Student: The target is a bacterial polymerase nucleotidyl transferase domain-containing protein: MPILTEEQVLSFIKTHKDDFHERYGVHRIGLFGSFARKEQTEASDVDIAIEMEPEKKNIHNFLAFKRHLEKELGRKVDLGIEGALKLEARKFIEKEIVYV

The starting antibody Fv is: VH: EVQLVQSGAEVKKPGASVKVSCKASGYYFTLFWMHWVRQAPGQGLEWIGGIDPYYGETKYRRKFQGRVTMTADTSTSTVYMELSSLRSEDTAVYYCTRDIGMLPGFGYDYWGQGTLVTVSS VL: DVQVTQSPSSLSASVGDRVTITCRSSQSVEDSFGGNRLSWYLHKPGKAPQLLIYGADILDSGVPDRFSGSGSGTDFTLTISSLQPEDFATYYCLQTGDDSDTFGQGTKVEIK

Structure prediction before any mutation:
Amino acid sequence: MPILTEEQVLSFIKTHKDDFHERYGVHRIGLFGSFARKEQTEASDVDIAIEMEPEKKNIHNFLAFKRHLEKELGRKVDLGIEGALKLEARKFIEKEIVYV
Amino acid sequence: EVQLVQSGAEVKKPGASVKVSCKASGYYFTLFWMHWVRQAPGQGLEWIGGIDPYYGETKYRRKFQGRVTMTADTSTSTVYMELSSLRSEDTAVYYCTRDIGMLPGFGYDYWGQGTLVTVSS
Amino acid sequence: DVQVTQSPSSLSASVGDRVTITCRSSQSVEDSFGGNRLSWYLHKPGKAPQLLIYGADILDSGVPDRFSGSGSGTDFTLTISSLQPEDFATYYCLQTGDDSDTFGQGTKVEIK
């Protein structure tokens, strides 16, 4: 089973970015964690941070988007909203996050 | 490769204390609340409390307030739950579990293997 | 304190049956963003609980699509559309709130 790569995740996000915005209100999306550092294994979760349009920013859309990403990527996704992340967490991910 | 690995089984006498550990790996430890849930024999699941491992903020079910202390060690990615003044009804399997998403209140997606604590005279 | 009550407490069913379990919260579990802070779990003896559904109706990754959730506010339902032998377990709903999280008392599903 091939190991999913940073490039494959970024390409997938780039291809579907307009759909994600239209369906879920996602207007900013970035990859961080082991995939962004190219240290991922077959068991690694995909770490993604987003911002959502206020009119679509609700718990149902957030969790539905997480599940959508998991179905498409074949991996568990750890999803966060950038503005809701703790200050120290934002500092960590700013050093490695890759926006699409 | 998210894993929550708990410390081994404990046998205690009434009045003692127990401290159970839960070592996390495979994710950014400080981004997720950690919860403790127990199940006594023949009983349902019971939430004990949770901890924000970054700020050390805790919330405890009222019935455990004063008997439970949860702590986190960010250098080892480990959460601890200490339960004092043990009684026989504290005999249970204790689980640590991670909050889903990076905000509390969405449910629990990963669970430790459980730690049996037996309190007997 | 929020009270969470499941119904029924137990049931027996045959493989292939449709099973419905209800969960009622004494207070609305709807958050300020319009989502429901309610999740469902499967628990078998000797194993850790397993998340099935979160946000009231979102199926977790790897969970078979015969499971579904519905409801809002205070009243919620878990449905198993065609019961399988591996679905013998106890099921719990969980409300997650600002100050405390509360499990329902559980529903034991026994296969005839």

Tutor: Every structure and binding outcome here comes from computation rather than measurement.

Student: Numbering each chain sequentially, does heavy-chain Y28N+F29I+G105D improve binding?

Tutor: No, a regression is predicted. Heavy-chain Tyr28 originally rests against target Phe32 and Gly33 and hydrogen-bonds to Arg37 and Glu96, while the other two positions make no steady contact. The variant cannot be placed reliably, so losing the tyrosine is only a suspected cause. The starting design remains our template.

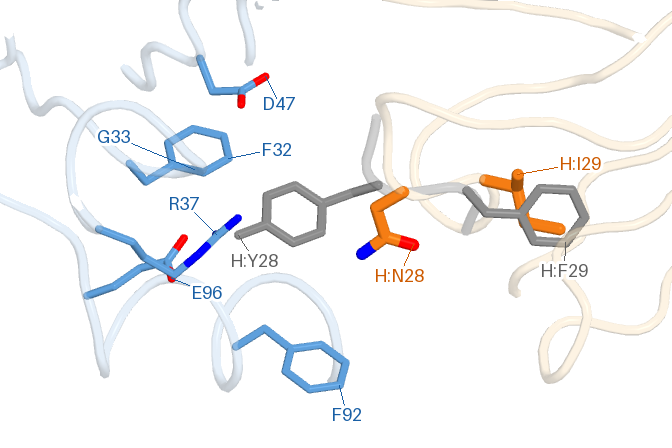
Heavy-chain Y28N+F29I is overlaid on the template's pose near target Phe32, Arg37 and Glu96, with old side chains gray, new ones orange and target residues blue. Dashes in these pictures mark polar contacts in a single prediction; the text goes by what most predictions agree on, which may be fewer bonds.

Student: How do you rate light-chain G34I?

Tutor: Harmful, the prediction says. The glycine just brushes target Ile59. A branched side chain may not fit there, but the variant's placement is too uncertain to tell.

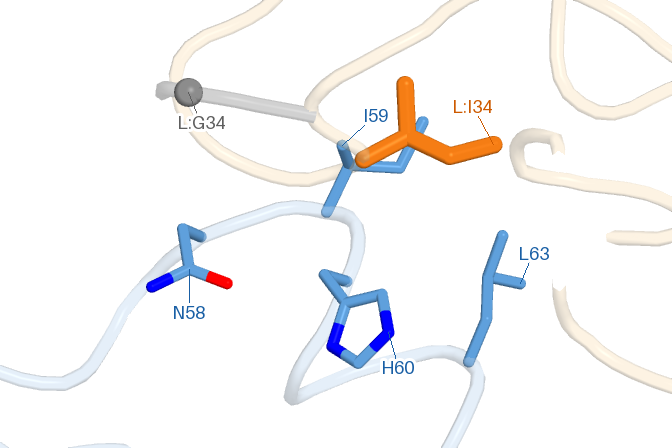
Light-chain G34I is overlaid on the template's pose beside target Asn58, Ile59 and His60.

Student: Should I expect heavy-chain Y55D+I100W with light-chain D57T to boost binding?

Tutor: No, expect a decline. In the template, heavy-chain Tyr55 lies against target Lys86, heavy-chain Ile100 meets target Lys66, and light-chain Asp57 grazes target His60. With no dependable model of the variant, I cannot single out a mutation.

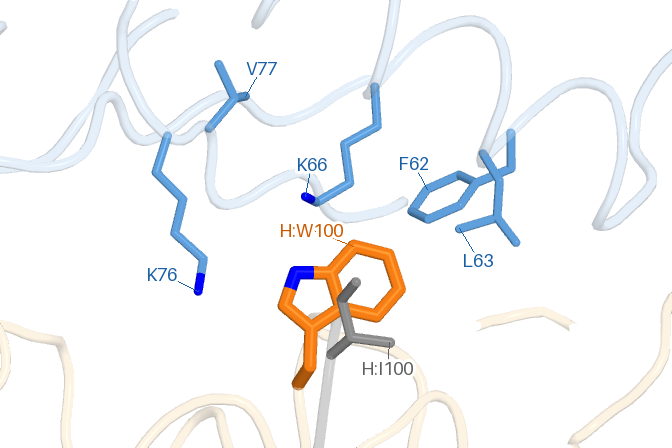
Heavy-chain I100W is shown with target Phe62, Leu63 and Lys66.

Student: Is heavy-chain Y55D with light-chain F33Y+R37Y better, worse or a tie?

Tutor: Better, as modelled, and it becomes the template. Heavy-chain Asp55 keeps the contact with target Lys86 and adds a salt bridge, as does heavy-chain Glu57, surrounding the lysine with negative charge. Light-chain Tyr33 reaches target Lys57 as well as Asn58, and light-chain Tyr37 settles against hydrophobic target Ile59, which the arginine hardly reached. Any of these may contribute.

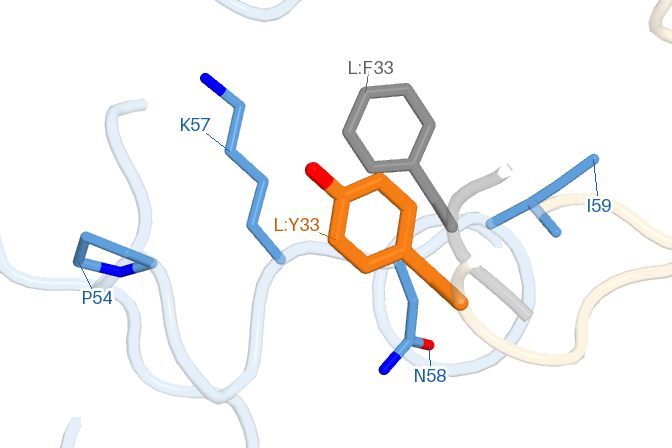
Light-chain F33Y is shown beside target Lys57 and Asn58.

Student: Does heavy-chain M102L improve on that?

Tutor: No, it is a large predicted regression. This CDR-H3 methionine lies along target strand residues Asp78, Leu79 and Gly80 and touches Phe32 and Leu85. The variant has no trustworthy placement, but I infer that a slender, flexible chain fits where a branched one struggles.

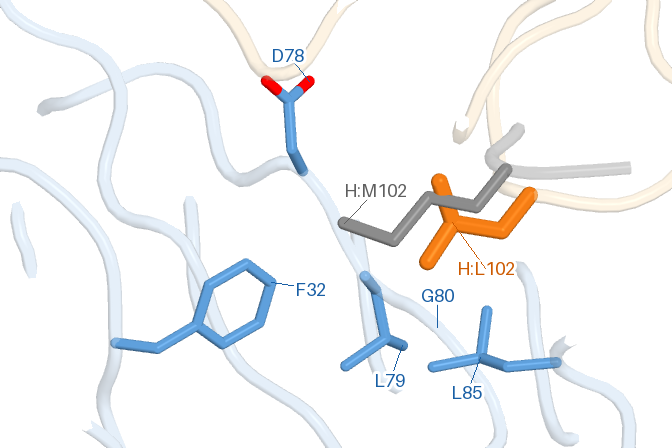
Heavy-chain M102L is shown among target Phe32, Asp78, Leu79, Gly80 and Leu85.

Student: Rate heavy-chain Y28N on its own.

Tutor: Most likely harmful, by the prediction. Asparagine only skims target Phe92, giving up the tyrosine's packing with target Phe32, Gly33 and Phe92 and its hydrogen bonds to Arg37 and Glu96. It is polar, but apparently too short to reach those partners.

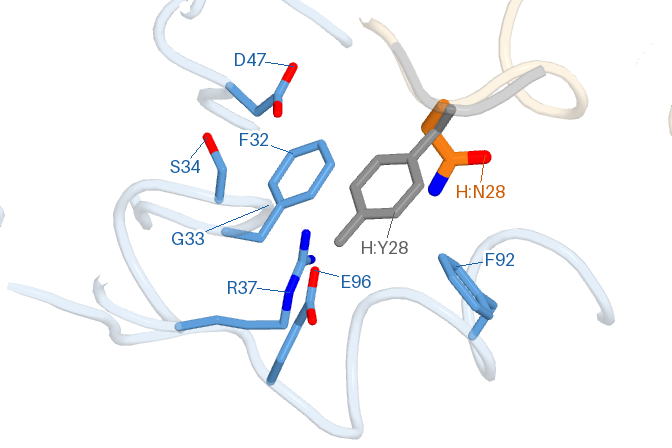
Heavy-chain Y28N is shown with target Phe32, Arg37, Phe92 and Glu96.

Student: Should I expect a boost from heavy-chain F32Y?

Tutor: No, a decline is expected. The ring still leans on target Asp78, and the new hydroxyl hydrogen-bonds to it, so the contacts do not explain the loss. Perhaps the bond fails to repay the cost of stripping water from the hydroxyl.

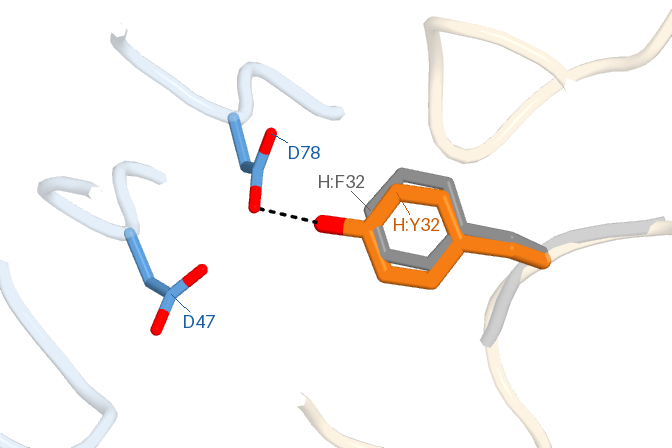
Heavy-chain F32Y is shown near target Asp47 and Asp78.

Student: Tag heavy-chain F32Y+M102L with light-chain Y33F as better, worse or tie.

Tutor: Far worse in the prediction, with no reliable binding arrangement. Both heavy-chain mutations are unfavorable alone, and both alter residues touching target Asp78. The effect of removing the hydroxyl from light-chain Tyr33, which sits against target Lys57 and Asn58, cannot be separated out.

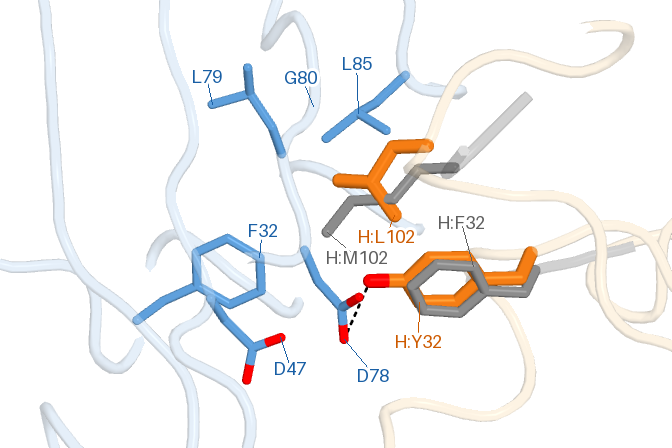
Heavy-chain F32Y+M102L is shown around target Asp78, Leu79 and Gly80.

Student: Does heavy-chain Y54Q represent an improvement?

Tutor: Yes, a predicted improvement, and the template takes it on. Tyrosine contacts target Lys86 and Glu88 and hydrogen-bonds to the Glu88 backbone. Glutamine loses that bond but touches both residues plus target Ala89. A slimmer polar side chain may follow the start of this helix more comfortably.

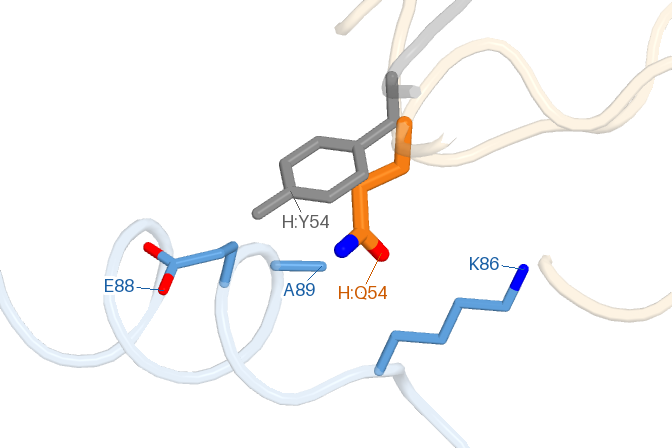
Heavy-chain Y54Q is shown with target Lys86, Glu88 and Ala89.

Student: How would you rate heavy-chain Y110E with light-chain Y33L+D57Y?

Tutor: Harmful, as computed. Heavy-chain Glu110 trades faint contact with target Asp45 and Lys76 for a salt bridge to Lys76. Light-chain Leu33 adds a backbone hydrogen bond to target Asn58, and light-chain Tyr57 bonds to target His60. These gains leave the decline unexplained, though heavy-chain Arg98 now sits near target Lys76 and may repel it.

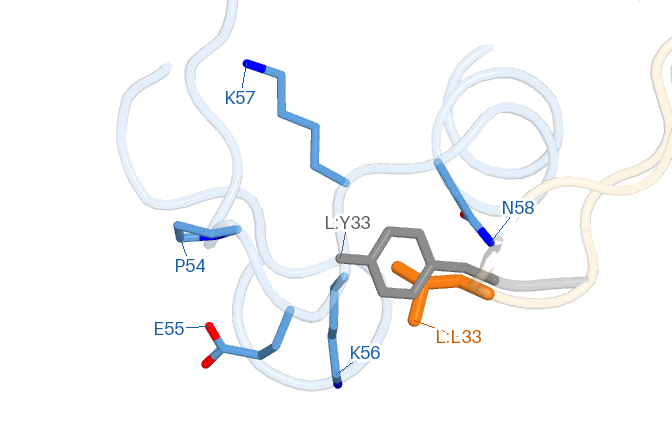
Light-chain Y33L is shown beside target Lys57 and Asn58.

Student: Should I expect heavy-chain G101A to help?

Tutor: Yes, a boost is predicted, making this the template. Glycine scarcely reaches target Leu79, whereas alanine sets its methyl against target Phe62. Next door, heavy-chain Met102 loses target Leu85 but gains a backbone-to-backbone hydrogen bond with Leu79, and heavy-chain Leu103 meets target Ile81. The methyl plausibly fills a small hydrophobic gap and steadies the loop.

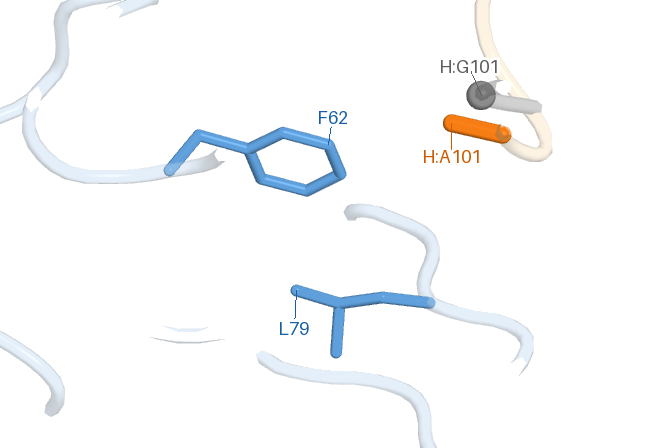
Heavy-chain G101A is shown with target Phe62 and Leu79.

Student: Better, worse or tie for heavy-chain D52S with light-chain I58L+D60S?

Tutor: Much worse, as modelled. Heavy-chain Ser52 forfeits the salt bridge to target Lys86. Light-chain Leu58 keeps target Leu63 but loses Arg67, and light-chain Ser60 drops a marginal contact with that same arginine. The missing salt bridge is a reasonable suspect, though lost helix packing could matter too.

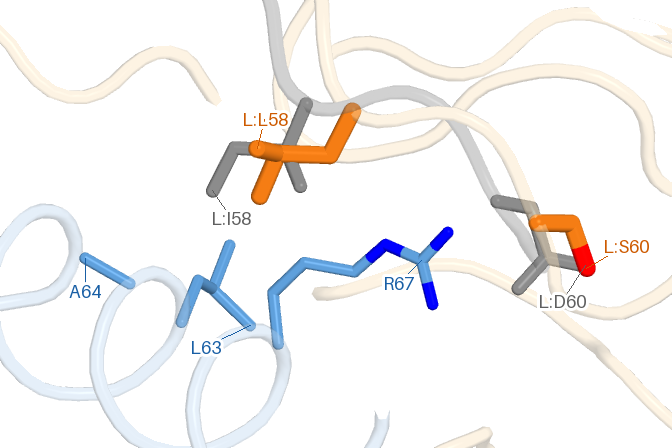
Light-chain I58L+D60S is shown near target Leu63, Ala64 and Arg67.

Student: Is heavy-chain Y28N+Q54Y+M102L an improvement?

Tutor: No, a steep regression is predicted, and no convincing complex emerges. It replaces the tyrosine that bonds to target Arg37 and Glu96, the glutamine against target Glu88 and Ala89, and the methionine along the target strand. Each replacement is also the less favored residue when compared singly.

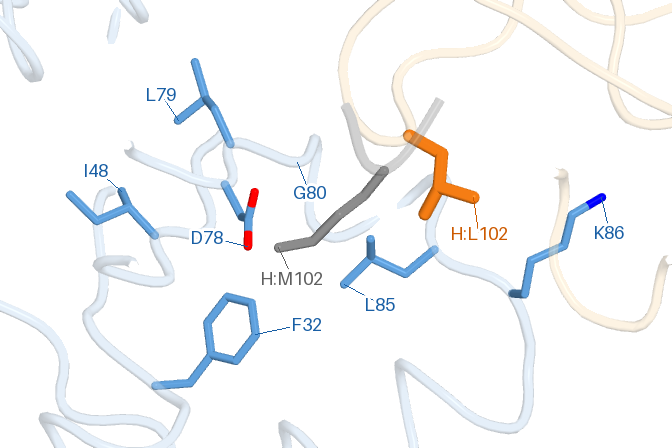
Heavy-chain M102L is shown with target Phe32, Asp78, Leu79 and Gly80.

Student: Rate heavy-chain Q54Y+D109E with light-chain D57E.

Tutor: Neutral, most likely, on the prediction, so the template stays. Heavy-chain Tyr54 regains its bond to the target Glu88 backbone, and light-chain Glu57 gains one to target His60. Heavy-chain Glu109 bridges to target Lys66 as well as Lys76, but lies near acidic Glu70 in addition to Asp78. The gains may offset that repulsion and the loss of the favored glutamine.

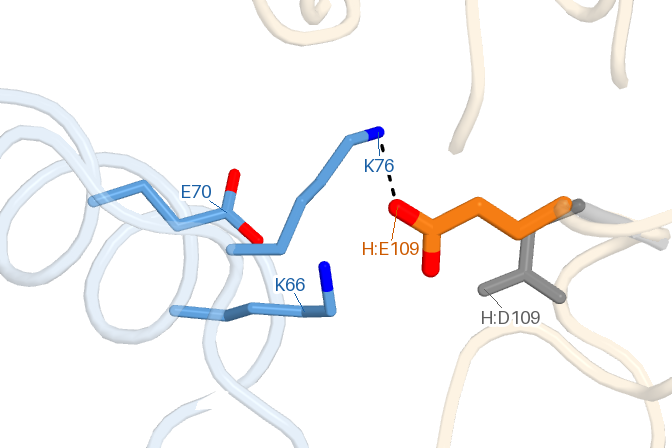
Heavy-chain D109E is shown among target Lys66, Glu70 and Lys76.

Student: Should I expect a boost from heavy-chain M102V+F106I with light-chain D57T?

Tutor: No, expect a sharp decline. Heavy-chain Val102 retains only target Gly80, losing the other packing and the backbone bond to Leu79. Heavy-chain Ile106 keeps target Ile59 and Leu63 but loses Phe62, while light-chain position 57 has no steady contact either way. Valine's short reach fits a preference for methionine, although it is not isolated here.

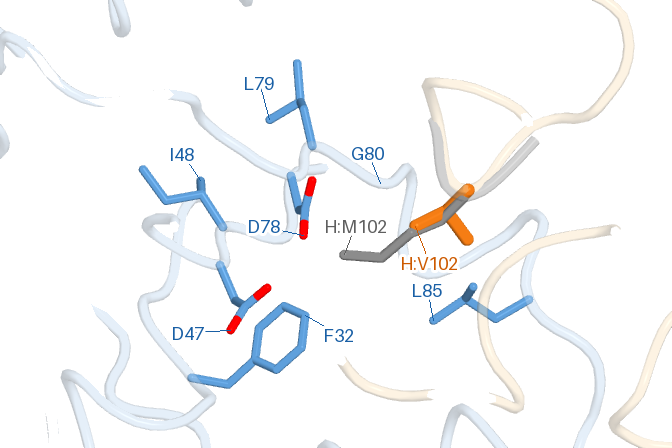
Heavy-chain M102V is shown near target Phe32, Leu79 and Gly80.

Student: How would you tag heavy-chain F106D with light-chain N36R+Y37F?

Tutor: Far worse, by computation. Heavy-chain Asp106 keeps target Ile59 but loses Phe62 and Leu63, and a charge is probably costly on that hydrophobic patch. Light-chain Arg36 loses a glancing contact with target Ile59, which light-chain Phe37 still touches. Other CDR-H3 contacts vanish too, including heavy-chain Ile100 against target Lys66.

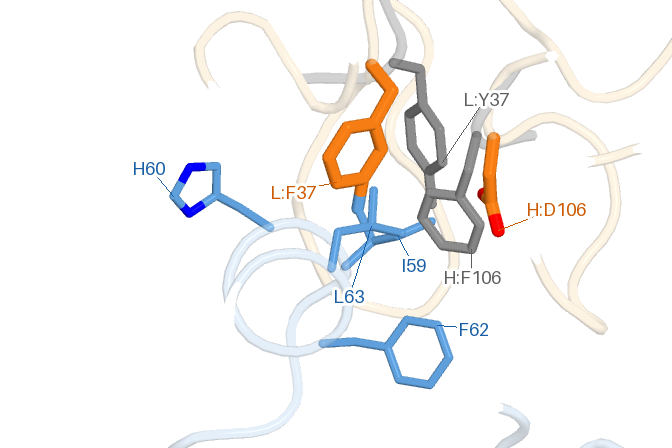
Heavy-chain F106D and light-chain Y37F are shown with target Ile59, Phe62 and Leu63.

Student: Does heavy-chain F106A+D109E with light-chain Y33D improve binding?

Tutor: Yes, an improvement is predicted, and this becomes the template. Heavy-chain Ala106 touches only target Leu63, so the large ring is dispensable in this combination. Heavy-chain Glu109 keeps the salt bridge to target Lys76 without sitting close to Asp78. Light-chain Asp33 swaps packing against target Asn58 for a backbone hydrogen bond. Light-chain Asp57, Ile58 and Asp60 also gain contacts with target His60, Ala64 and Lys76, respectively. Less repulsion and a better-seated light chain may help, but no single mutation earns the credit.

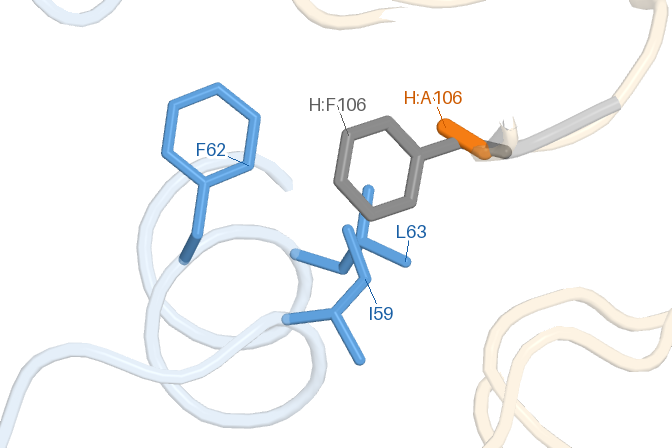
Heavy-chain F106A is shown beside target Ile59, Phe62 and Leu63.

Student: Rate heavy-chain F32R with light-chain D31M+L59E.

Tutor: Harmful, according to the prediction. Heavy-chain Arg32 replaces ring packing with a salt bridge to target Asp78, but heavy-chain Arg98 loses its own, suggesting competition. Light-chain Met31 gives up the hydrogen bond to the target Ile59 backbone. Light-chain Glu59 preserves the backbone bond to target Arg67.

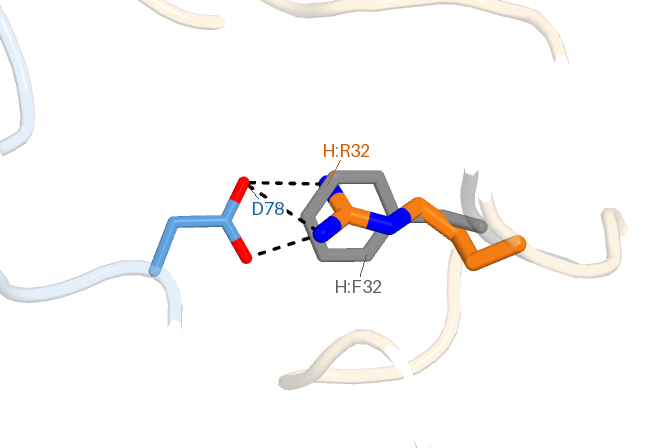
Heavy-chain F32R is shown with target Asp78.

Student: Which design comes out best overall?

Tutor: The one carrying heavy-chain Y54Q+Y55D+G101A+F106A+D109E and light-chain F33D+R37Y. It is predicted to bind far better than the start, with a confidently modelled interface: VH: EVQLVQSGAEVKKPGASVKVSCKASGYYFTLFWMHWVRQAPGQGLEWIGGIDPQDGETKYRRKFQGRVTMTADTSTSTVYMELSSLRSEDTAVYYCTRDIAMLPGAGYEYWGQGTLVTVSS VL: DVQVTQSPSSLSASVGDRVTITCRSSQSVEDSDGGNYLSWYLHKPGKAPQLLIYGADILDSGVPDRFSGSGSGTDFTLTISSLQPEDFATYYCLQTGDDSDTFGQGTKVEIK

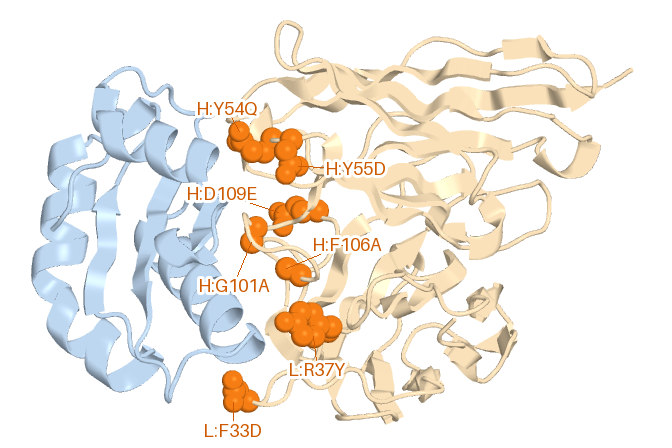
The whole final complex shows the target in pale blue and the binder in pale orange, with side chains that differ from the start as orange spheres.

Student: So what does this target want from a binder?

Tutor: On the heavy chain, single mutations give the clearest guidance. The predictions favor a long, unbranched Met102 along the target's Asp78 to Gly80 strand, and Tyr28 for ring packing and hydrogen bonds to target Arg37 and Glu96. They also prefer a small Ala101 against target Phe62, a flexible Gln54 by target Glu88 and Ala89, and a nonpolar Phe32 beside target Asp78.

Combined mutations suggest the rest. The predictions favor acidic heavy-chain residues at 52, 55 and 57 around target Lys86, and heavy-chain Glu109 facing target Lys76. The target's hydrophobic Ile59 and Leu63 suit uncharged partners such as heavy-chain Ala106 and light-chain Tyr37 and Ile58, with light-chain Asp31 and Asp33 hydrogen-bonding nearby.

They disfavor branching at heavy-chain 102, a short side chain at heavy-chain 28, and isoleucine in place of light-chain Gly34. Less certainly, they disfavor a charge at heavy-chain 106 or a second arginine competing for target Asp78. An added hydrogen bond or salt bridge does not by itself ensure better predicted binding.